# Designing a minibinder for an acyl carrier protein

The target is an acyl carrier protein from Actinomycetes.

Target sequence: MPAQHRSHYLGDLVFTPGTPQPDSGESSDSAWLQAFREVLESADIDEDTNFFQAGGHSLLIPKLLSRYASLSGWRPPASLLFKFSSPRELEAESALLYERTAQQGSR

Starting binder sequence: SISEDLSLIAGFLDFVEELMAEGEVHSVESLNHLLDGWRNGLRYVKSLIKHRKEVSEDNVDAAERILKKMGELRKPFMDWIDRQMALN

Computed backbone of the complex, before any changes:
């Protein structure tokens, strides 16, 4: 095996050399957007990026869910990532689901 | 790092068990993502064990535990995938 690709043992996980990490603005945005950027290790992630089209794969879903839970304080159902694939969609659905849960718990 | 990659694969197996317990029907696209993740994780741990001389004992031990769990989960997972595909 050529030595240059040992970091590629996890299959589709690819680090793109030379892509700068965003440092400001985006890290204060939505928790899903921040989680996407951290897990996919890419500055090109925006609110409309499809997780699987941007190089995401299902081995990363637990890390994505764990990171979102750490940022937001709430862990959504596992199947959410199979219904909604972008930070914009996931934020909207997570907010609705969280509000329903909080509303039930308070009343 | 190898330790982080192994943690991802272990977490993926827990995630698969969670999905199997939920009882929802998933799209063919979603099921293919799961199959891809399974194959990639299996390839990774097998390769790591094959090259154990270049890996710490802790990481080999973790990879062997994951491989054992994958072996135990394989039949129920593939049966579940087959049932899911038949519903699509």
């Amino acid at each position: 095996m050529p030595a240059q690709h040992r970091s590629h043992y996890l299959g589709d996980l690819v680090f793109t050399p030379g892509t700068p990490q965003p440092d400001s603005g985006e890290s204060s945005d939505s928790a899903w957007l921040q989680a996407f950027r951290e897990v996919l290790e890419s500055a090109d992630i925006d609110e409309d990026t499809n997780f699987f089209q941007a190089g995401g794969h299902s081995l990363l879903i637990p890390k994505l869910l764990s990171r979102y839970a750490s940022l937001s304080g709430w862990r959504p159902p596992a199947s959410l990532l199979f219904k909604f694939s972008s930070p914009r969609e996931l934020e909207a659905e997570s907010a609705l689901l969280y509000e329903r849960t909080a509303q039930q718990g308070s009343r | 790092s190898i330790s982080e990659d192994l943690s991802l694969i272990a977490g993926f197996l827990d995630f698969v068990e969670e999905l199997m317990a939920e009882g929802e029907v998933h799209s063919v696209e979603s099921l293919n993502h799961l199959l891809d993740g399974w194959r990639n994780g299996l390839r990774y741990v097998k390769s790591l064990i094959k090259h154990r001389k270049e890996v710490s004992e802790d990481n080999v031990d973790a990879a062997e535990r994951i491989l054992k769990k994958m072996g135990e989960l394989r039949k129920p997972f593939m049966d579940w995938i087959d049932r899911q595909m038949a519903l699509n």

Every structure and binding outcome here is a computed prediction, not a measurement.

1. How does the starting binder fare with asparagine in place of Leu8, histidine in place of Phe12, serine in place of Leu34 and tryptophan in place of Arg43? Predicted binding is much weaker, so the starting design remains the template. Originally, Leu8 meets the target's Lys63, Phe12 its Ser58 and Leu59, and Leu34 its Phe82, while Arg43 has no lasting partner. The variant cannot be placed reliably, perhaps because hydrophobic contact residues have turned polar.

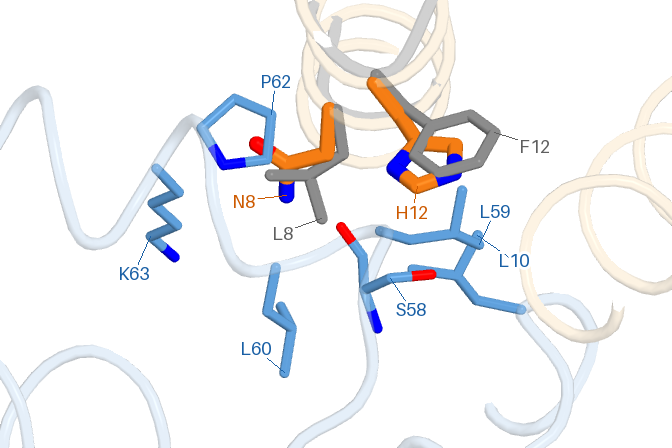
Histidine in place of Phe12 and asparagine in place of Leu8, overlaid on the template's pose, with old side chains gray, new ones orange and target residues, including Ser58, Leu59 and Lys63, blue. Dashes in these pictures mark polar contacts in a single prediction; some don't hold up in repeat predictions, and the text doesn't count them.

2. What about asparagine in place of Leu19, leucine in place of Glu22, tryptophan in place of Glu24 and valine in place of His33? The calculation strongly disfavors this variant and finds no dependable binding arrangement. In the template, Leu19 rests against target Ala78, Ser79 and Phe82, with Glu22 at that patch's edge. Glu24 forms a salt bridge with target Lys83, and His33 contacts target Phe52 and Ser58. Any of these mutations could be responsible.

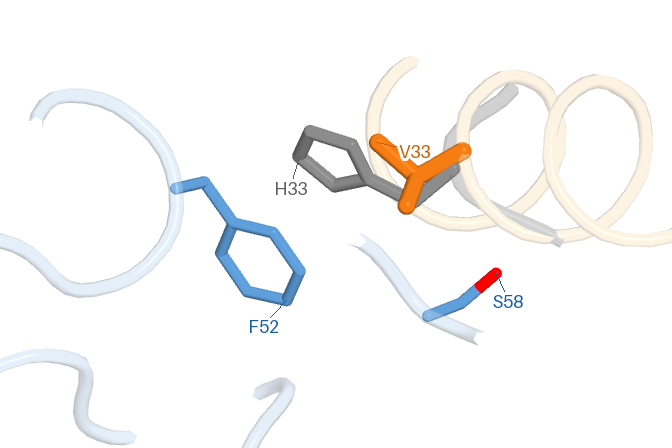
Valine in place of His33, overlaid on the template's pose beside target Phe52 and Ser58.

3. What happens with glycine in place of Leu8, valine in place of Phe12, glutamine in place of Leu19 and asparagine in place of Ser30? These mutations are predicted to diminish binding sharply, leaving the binder's position uncertain. The first helix gives up nonpolar bulk facing target Lys63, Leu59 and Phe82, and glycine may also loosen that helix. Ser30, another neighbor of target Phe82, cannot be judged separately.

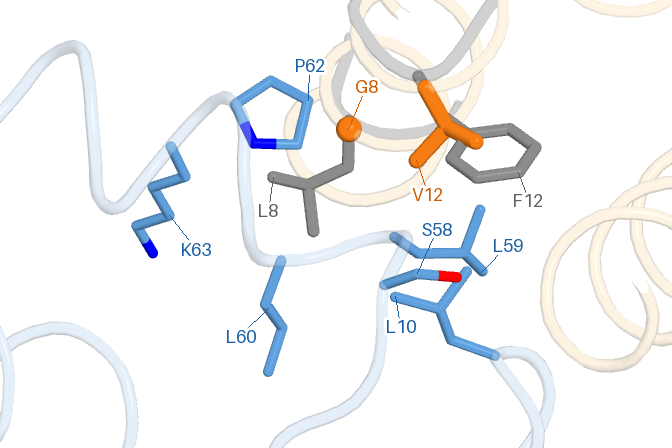
Valine in place of Phe12 and glycine in place of Leu8, superimposed on the template's pose near target Ser58, Leu59 and Lys63.

4. How do valine in place of Leu8, tryptophan in place of Phe12, tyrosine in place of His33 and valine in place of Asn40 perform? Computed binding is far weaker. Trp12 hydrogen-bonds to target Ser58, Tyr33 keeps histidine's contacts, and Val40 settles against target Leu59. However, Val8 meets target Leu59 instead of Lys63, and binder His26 loses target Phe82. The larger rings may shift the binder at a cost the new bonds cannot repay.

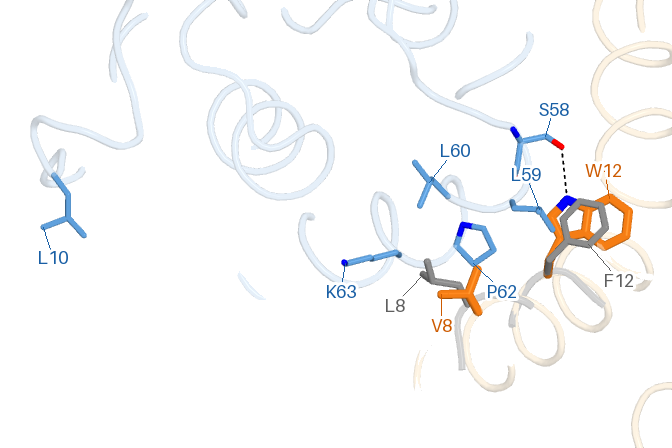
Tryptophan in place of Phe12 and valine in place of Leu8, with target Ser58, Leu59, Pro62 and Lys63.

5. What do glutamine in place of Ser30 and serine in place of His33 do in the second helix? Predicted binding is weaker. Gln30 adds a hydrogen bond to the backbone of target Phe82. Ser33 retains the backbone hydrogen bond to target Ser58 but no longer reaches target Phe52, suggesting that the lost packing outweighs the added bond.

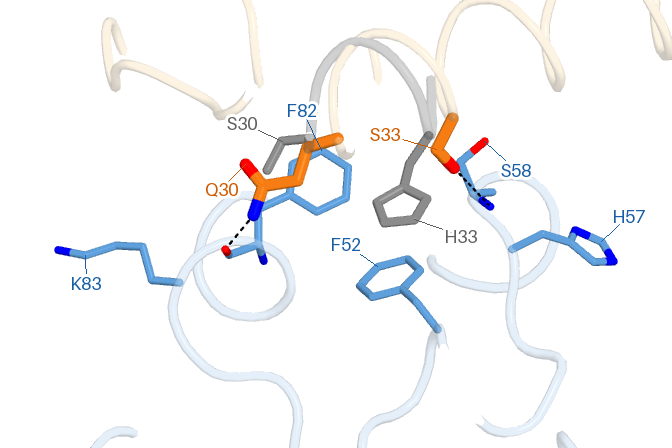
Serine in place of His33 and glutamine in place of Ser30, near target Phe52, Ser58 and Phe82.

6. Does anything change with lysine in place of both Glu29 and Glu54? Predicted binding is about the same, and the template stays. Neither position, in the second helix and a loop respectively, engages the target consistently before or after, which probably explains why reversing their charges matters so little.

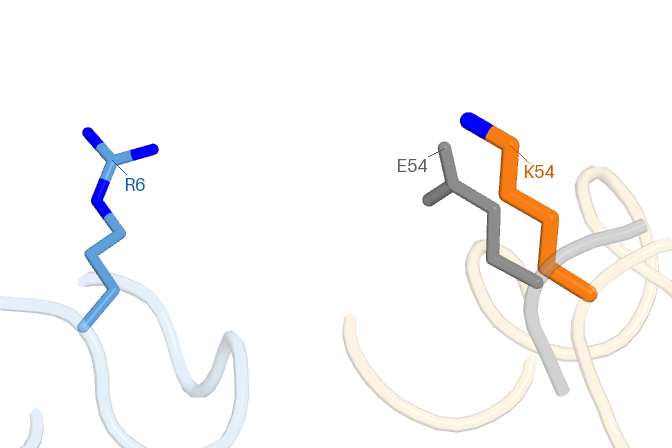
Lysine in place of Glu54, shown with target Arg6.

7. What follows from tryptophan in place of both Gly11 and Phe12, aspartate in place of Glu18 and tyrosine in place of His26? The variant is heavily disfavored by the calculation. Both tryptophans lie against target Pro62, Trp12 hydrogen-bonds to target Ser58, and Tyr26 meets target Ser79 and Phe82. But the shorter Asp18 loses glutamate's salt bridge with target Arg75 and its contact with target Ala78. That loss, crowding by the rings, or both may be to blame.

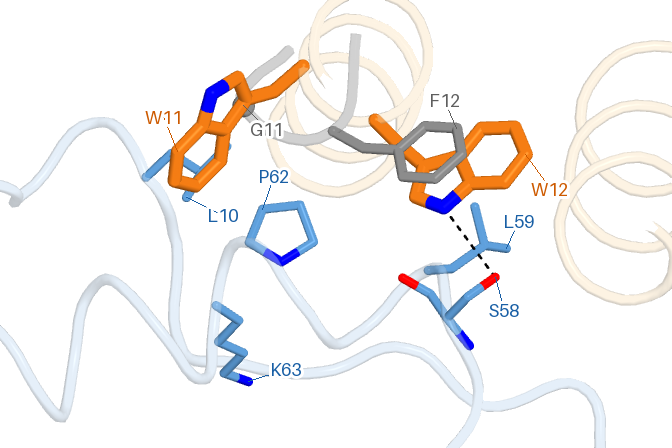
Tryptophan in place of Phe12 and Gly11, beside target Ser58, Leu59 and Pro62.

8. How does the binder respond to isoleucine in place of Phe15 and asparagine in place of Gly37? Modelled binding is much weaker, with no trustworthy placement on the target. The template's Phe15 sits among target Ile61, Pro62, Leu65, Ala78 and Phe82, while Gly37 grazes target Ser58 and Leu59. Isoleucine is smaller but still hydrophobic, and asparagine adds a side chain where room may be scarce. This pair alone cannot separate their effects.

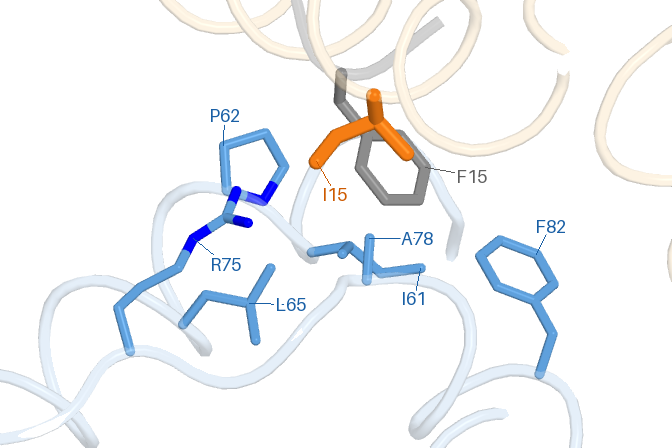
Isoleucine in place of Phe15, among target Ile61, Pro62, Leu65, Ala78 and Phe82.

9. What comes of leucine in place of Ile9 and valine in place of Leu19? The pair is predicted to boost binding greatly, and this variant becomes the template. Leu9 brushes target Leu59, whereas isoleucine had no regular contact. Val19 keeps target Ala78 and Phe82 but lets go of Ser79, and binder His26 eases away from target Phe82. These modest shifts do not explain so large a gain.

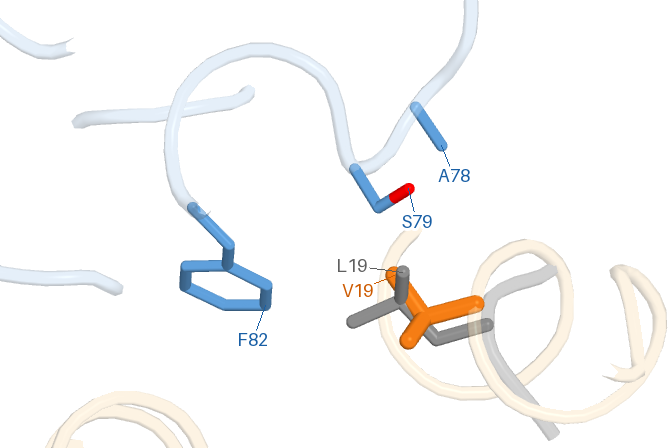
Valine in place of Leu19, facing target Ala78, Ser79 and Phe82.

10. How does this template take asparagine in place of Phe15, tyrosine in place of His26, phenylalanine in place of Ser30 and aspartate in place of Leu34? Predicted binding is far weaker, and the complex has no reliable geometry. All the replaced residues border target Phe82, His26 only loosely. Burying polar Asn15 and charged Asp34 beside that ring is probably costly, and Phe30 could crowd it.

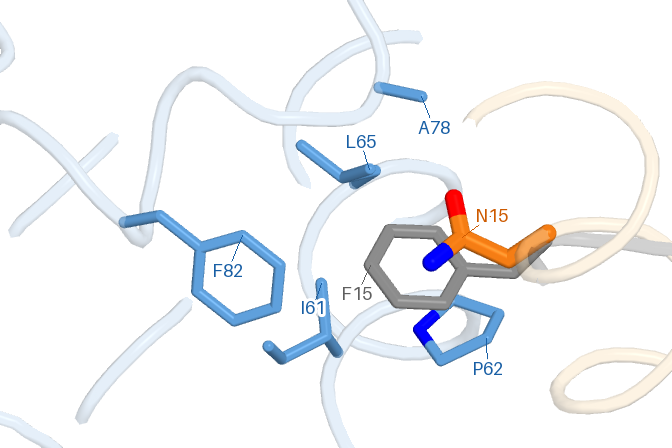
Asparagine in place of Phe15, overlaid on the template's pose among target Ile61, Leu65, Ala78 and Phe82.

11. What is the effect of leucine in place of Phe12 and threonine in place of Gly37? The calculation strongly disfavors the variant and cannot position it with confidence. Both original residues face target Ser58 and Leu59. Leucine may cover that surface less well than a flat ring, and the recurring setback on replacing Gly37 hints that a side chain there obstructs close approach.

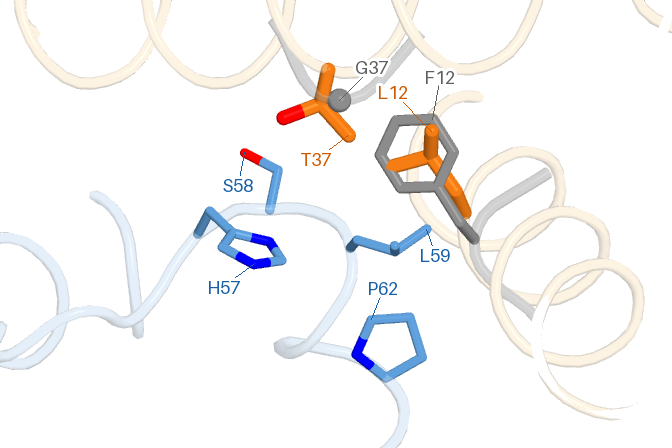
Leucine in place of Phe12 and threonine in place of Gly37, near target Ser58 and Leu59.

12. What about tyrosine in place of both Glu22 and Glu24? Expected binding falls steeply, and no convincing bound arrangement emerges. In the current template, Glu22 hydrogen-bonds to target Ser79 and to the target backbone at Ala78 and Ser79, while Glu24 pairs with target Lys83 from the binder's loop. Bulky, neutral tyrosine cannot form that salt bridge, so this polar edge seems better served by carboxylates.

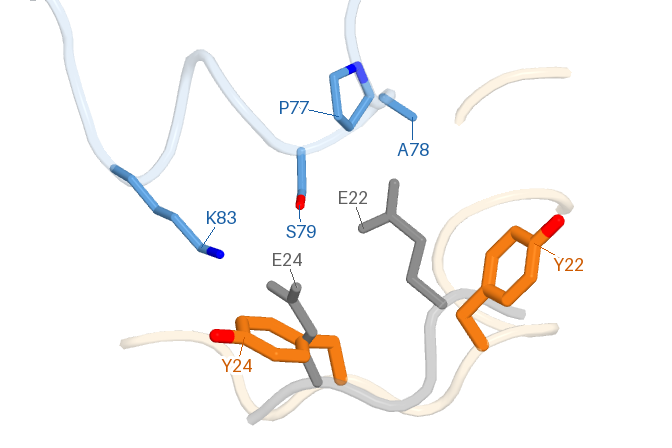
Tyrosine in place of Glu22 and Glu24, superimposed on the template's pose by target Ala78, Ser79 and Lys83.

13. What happens with isoleucine in place of both Leu9 and Phe15, aspartate in place of Asn40 and glutamine in place of Tyr44? Predicted binding is stronger, and all these mutations pass into the template. Ile15 retains target Ile61, Ala78 and Phe82 while releasing Pro62 and Leu65. Asp40 sits more firmly against target Leu59, which Ile9 and Gln44 only skim. Elsewhere, binder Glu18 gains a hydrogen bond to the backbone of target Ala78, and binder His26 meets target Ser79, suggesting a snugger fit there. No single mutation can take the credit, but tolerance of Ile15 points toward Asn37 as the problem in variant 8.

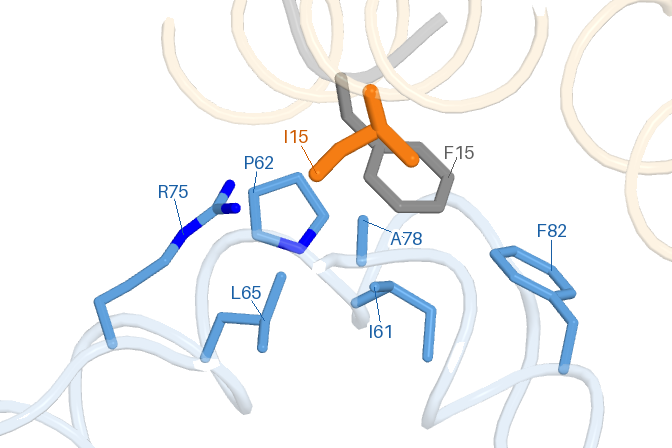
Isoleucine in place of Phe15, surrounded by target Ile61, Pro62, Leu65, Ala78 and Phe82.

14. How do phenylalanine in place of Leu8, aspartate in place of Glu22, serine in place of His33 and isoleucine in place of Asp40 fare? They are predicted to diminish binding greatly. Phe8 and Ile40 preserve contact with target Lys63 and Leu59, respectively. However, Asp22 loses the hydrogen bonds to target Ser79, Ser33 loses target Phe52 and Phe82, and binder Val19 leaves target Ala78. Although binder Ser30 gains a hydrogen bond to the backbone of target Phe82, the shortened side chains plausibly cost more.

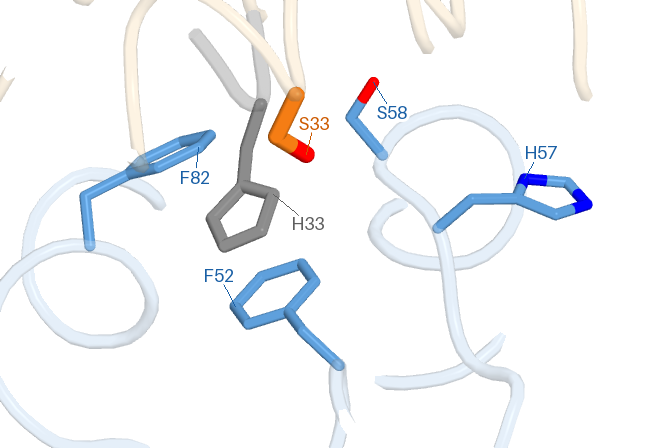
Serine in place of His33, with target Phe52, Ser58 and Phe82.

15. What results from leucine in place of Val19, glutamine in place of His33, leucine in place of Lys46 and glutamate in place of Arg74? Computed binding is essentially unchanged, so the template is kept. Leu19 has the same partners as valine, Gln33 holds target Phe52 and Ser58 but not Phe82, and positions 46 and 74 stay off the interface. Binder Ser30 gains a bond to the backbone of target Phe82, while binder Glu22 and His26 lose some contact with target Ser79. Leucine's acceptability here cautions against crediting valine alone for variant 9.

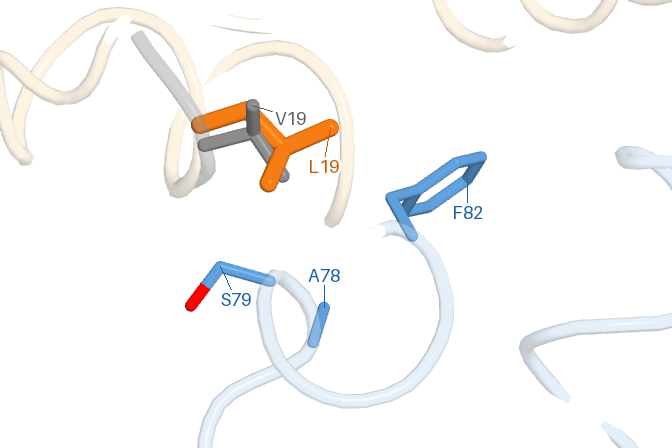
Leucine in place of Val19, facing target Ala78, Ser79 and Phe82.

16. Where do alanine in place of Leu8, tyrosine in place of Phe12, valine in place of Glu18 and proline in place of Asp40 lead? Predicted binding is much weaker. Tyr12 keeps phenylalanine's partners and binder Gly37 gains a backbone hydrogen bond to target Ser58, but Ala8 loses target Lys63 and Val18 loses target Arg75 and Ala78. Binder Val19, Glu22 and His26 also shed contacts around target Ala78 and Ser79. Pro40 scarcely reaches target Leu59 and may distort the second helix.

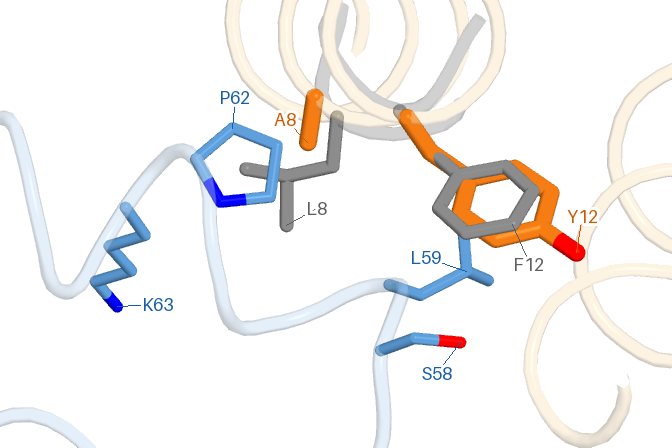
Tyrosine in place of Phe12 and alanine in place of Leu8, near target Ser58, Leu59 and Lys63.

17. What do isoleucine in place of Glu18 and leucine in place of Gly41 bring? The calculation heavily disfavors them, leaving the binding mode unresolved. Isoleucine cannot reproduce glutamate's salt bridge to target Arg75 or its hydrogen bond to the backbone of target Ala78. Gly41 lies just within reach of target Leu59, where leucine might collide. Either mutation could account for the drop.

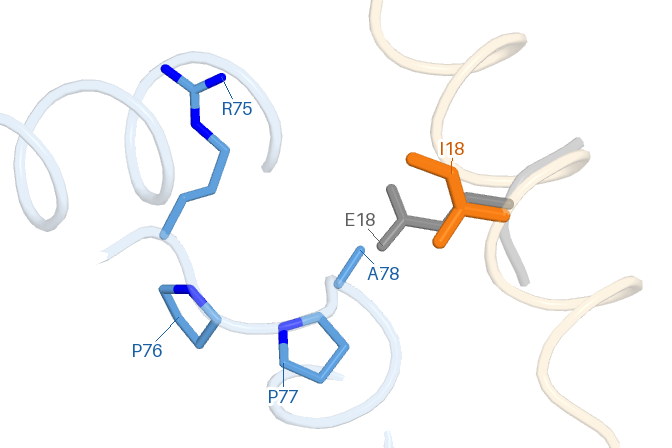
Isoleucine in place of Glu18, beside target Arg75, Pro76, Pro77 and Ala78.

The best design overall is variant 13, with a confidently modelled interface and far stronger predicted binding than the start. It carries isoleucine in place of Phe15, valine in place of Leu19, aspartate in place of Asn40 and glutamine in place of Tyr44.

Final binder sequence: SISEDLSLIAGFLDIVEEVMAEGEVHSVESLNHLLDGWRDGLRQVKSLIKHRKEVSEDNVDAAERILKKMGELRKPFMDWIDRQMALN

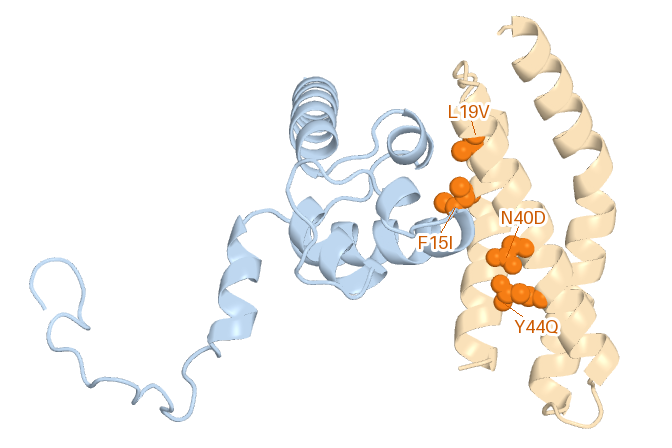
The whole final complex, with the target pale blue, the binder pale orange and side chains that differ from the start as orange spheres.

For this target, the predictions favor a hydrophobic binder face: leucine at position 8 against target Lys63, phenylalanine at 12 over target Ser58 and Leu59, and nonpolar residues at 15, 19 and 34 around target Phe82. Isoleucine or phenylalanine can serve at 15, and valine or leucine at 19. Binder His26 and Ser30 complete that patch, while position 33 appears to need enough length to reach target Phe52, as histidine and glutamine do.

Around this face, the calculation prefers glutamates at binder positions 18, 22 and 24, reaching target Arg75, Ser79 and Lys83, respectively. It disfavors variants that shorten or neutralize those glutamates, make the hydrophobic face polar, replace Phe12, put proline in the second helix or add side chains at Gly37 and Gly41. Because the mutations come in groups, each preference is an inference from the combinations tried.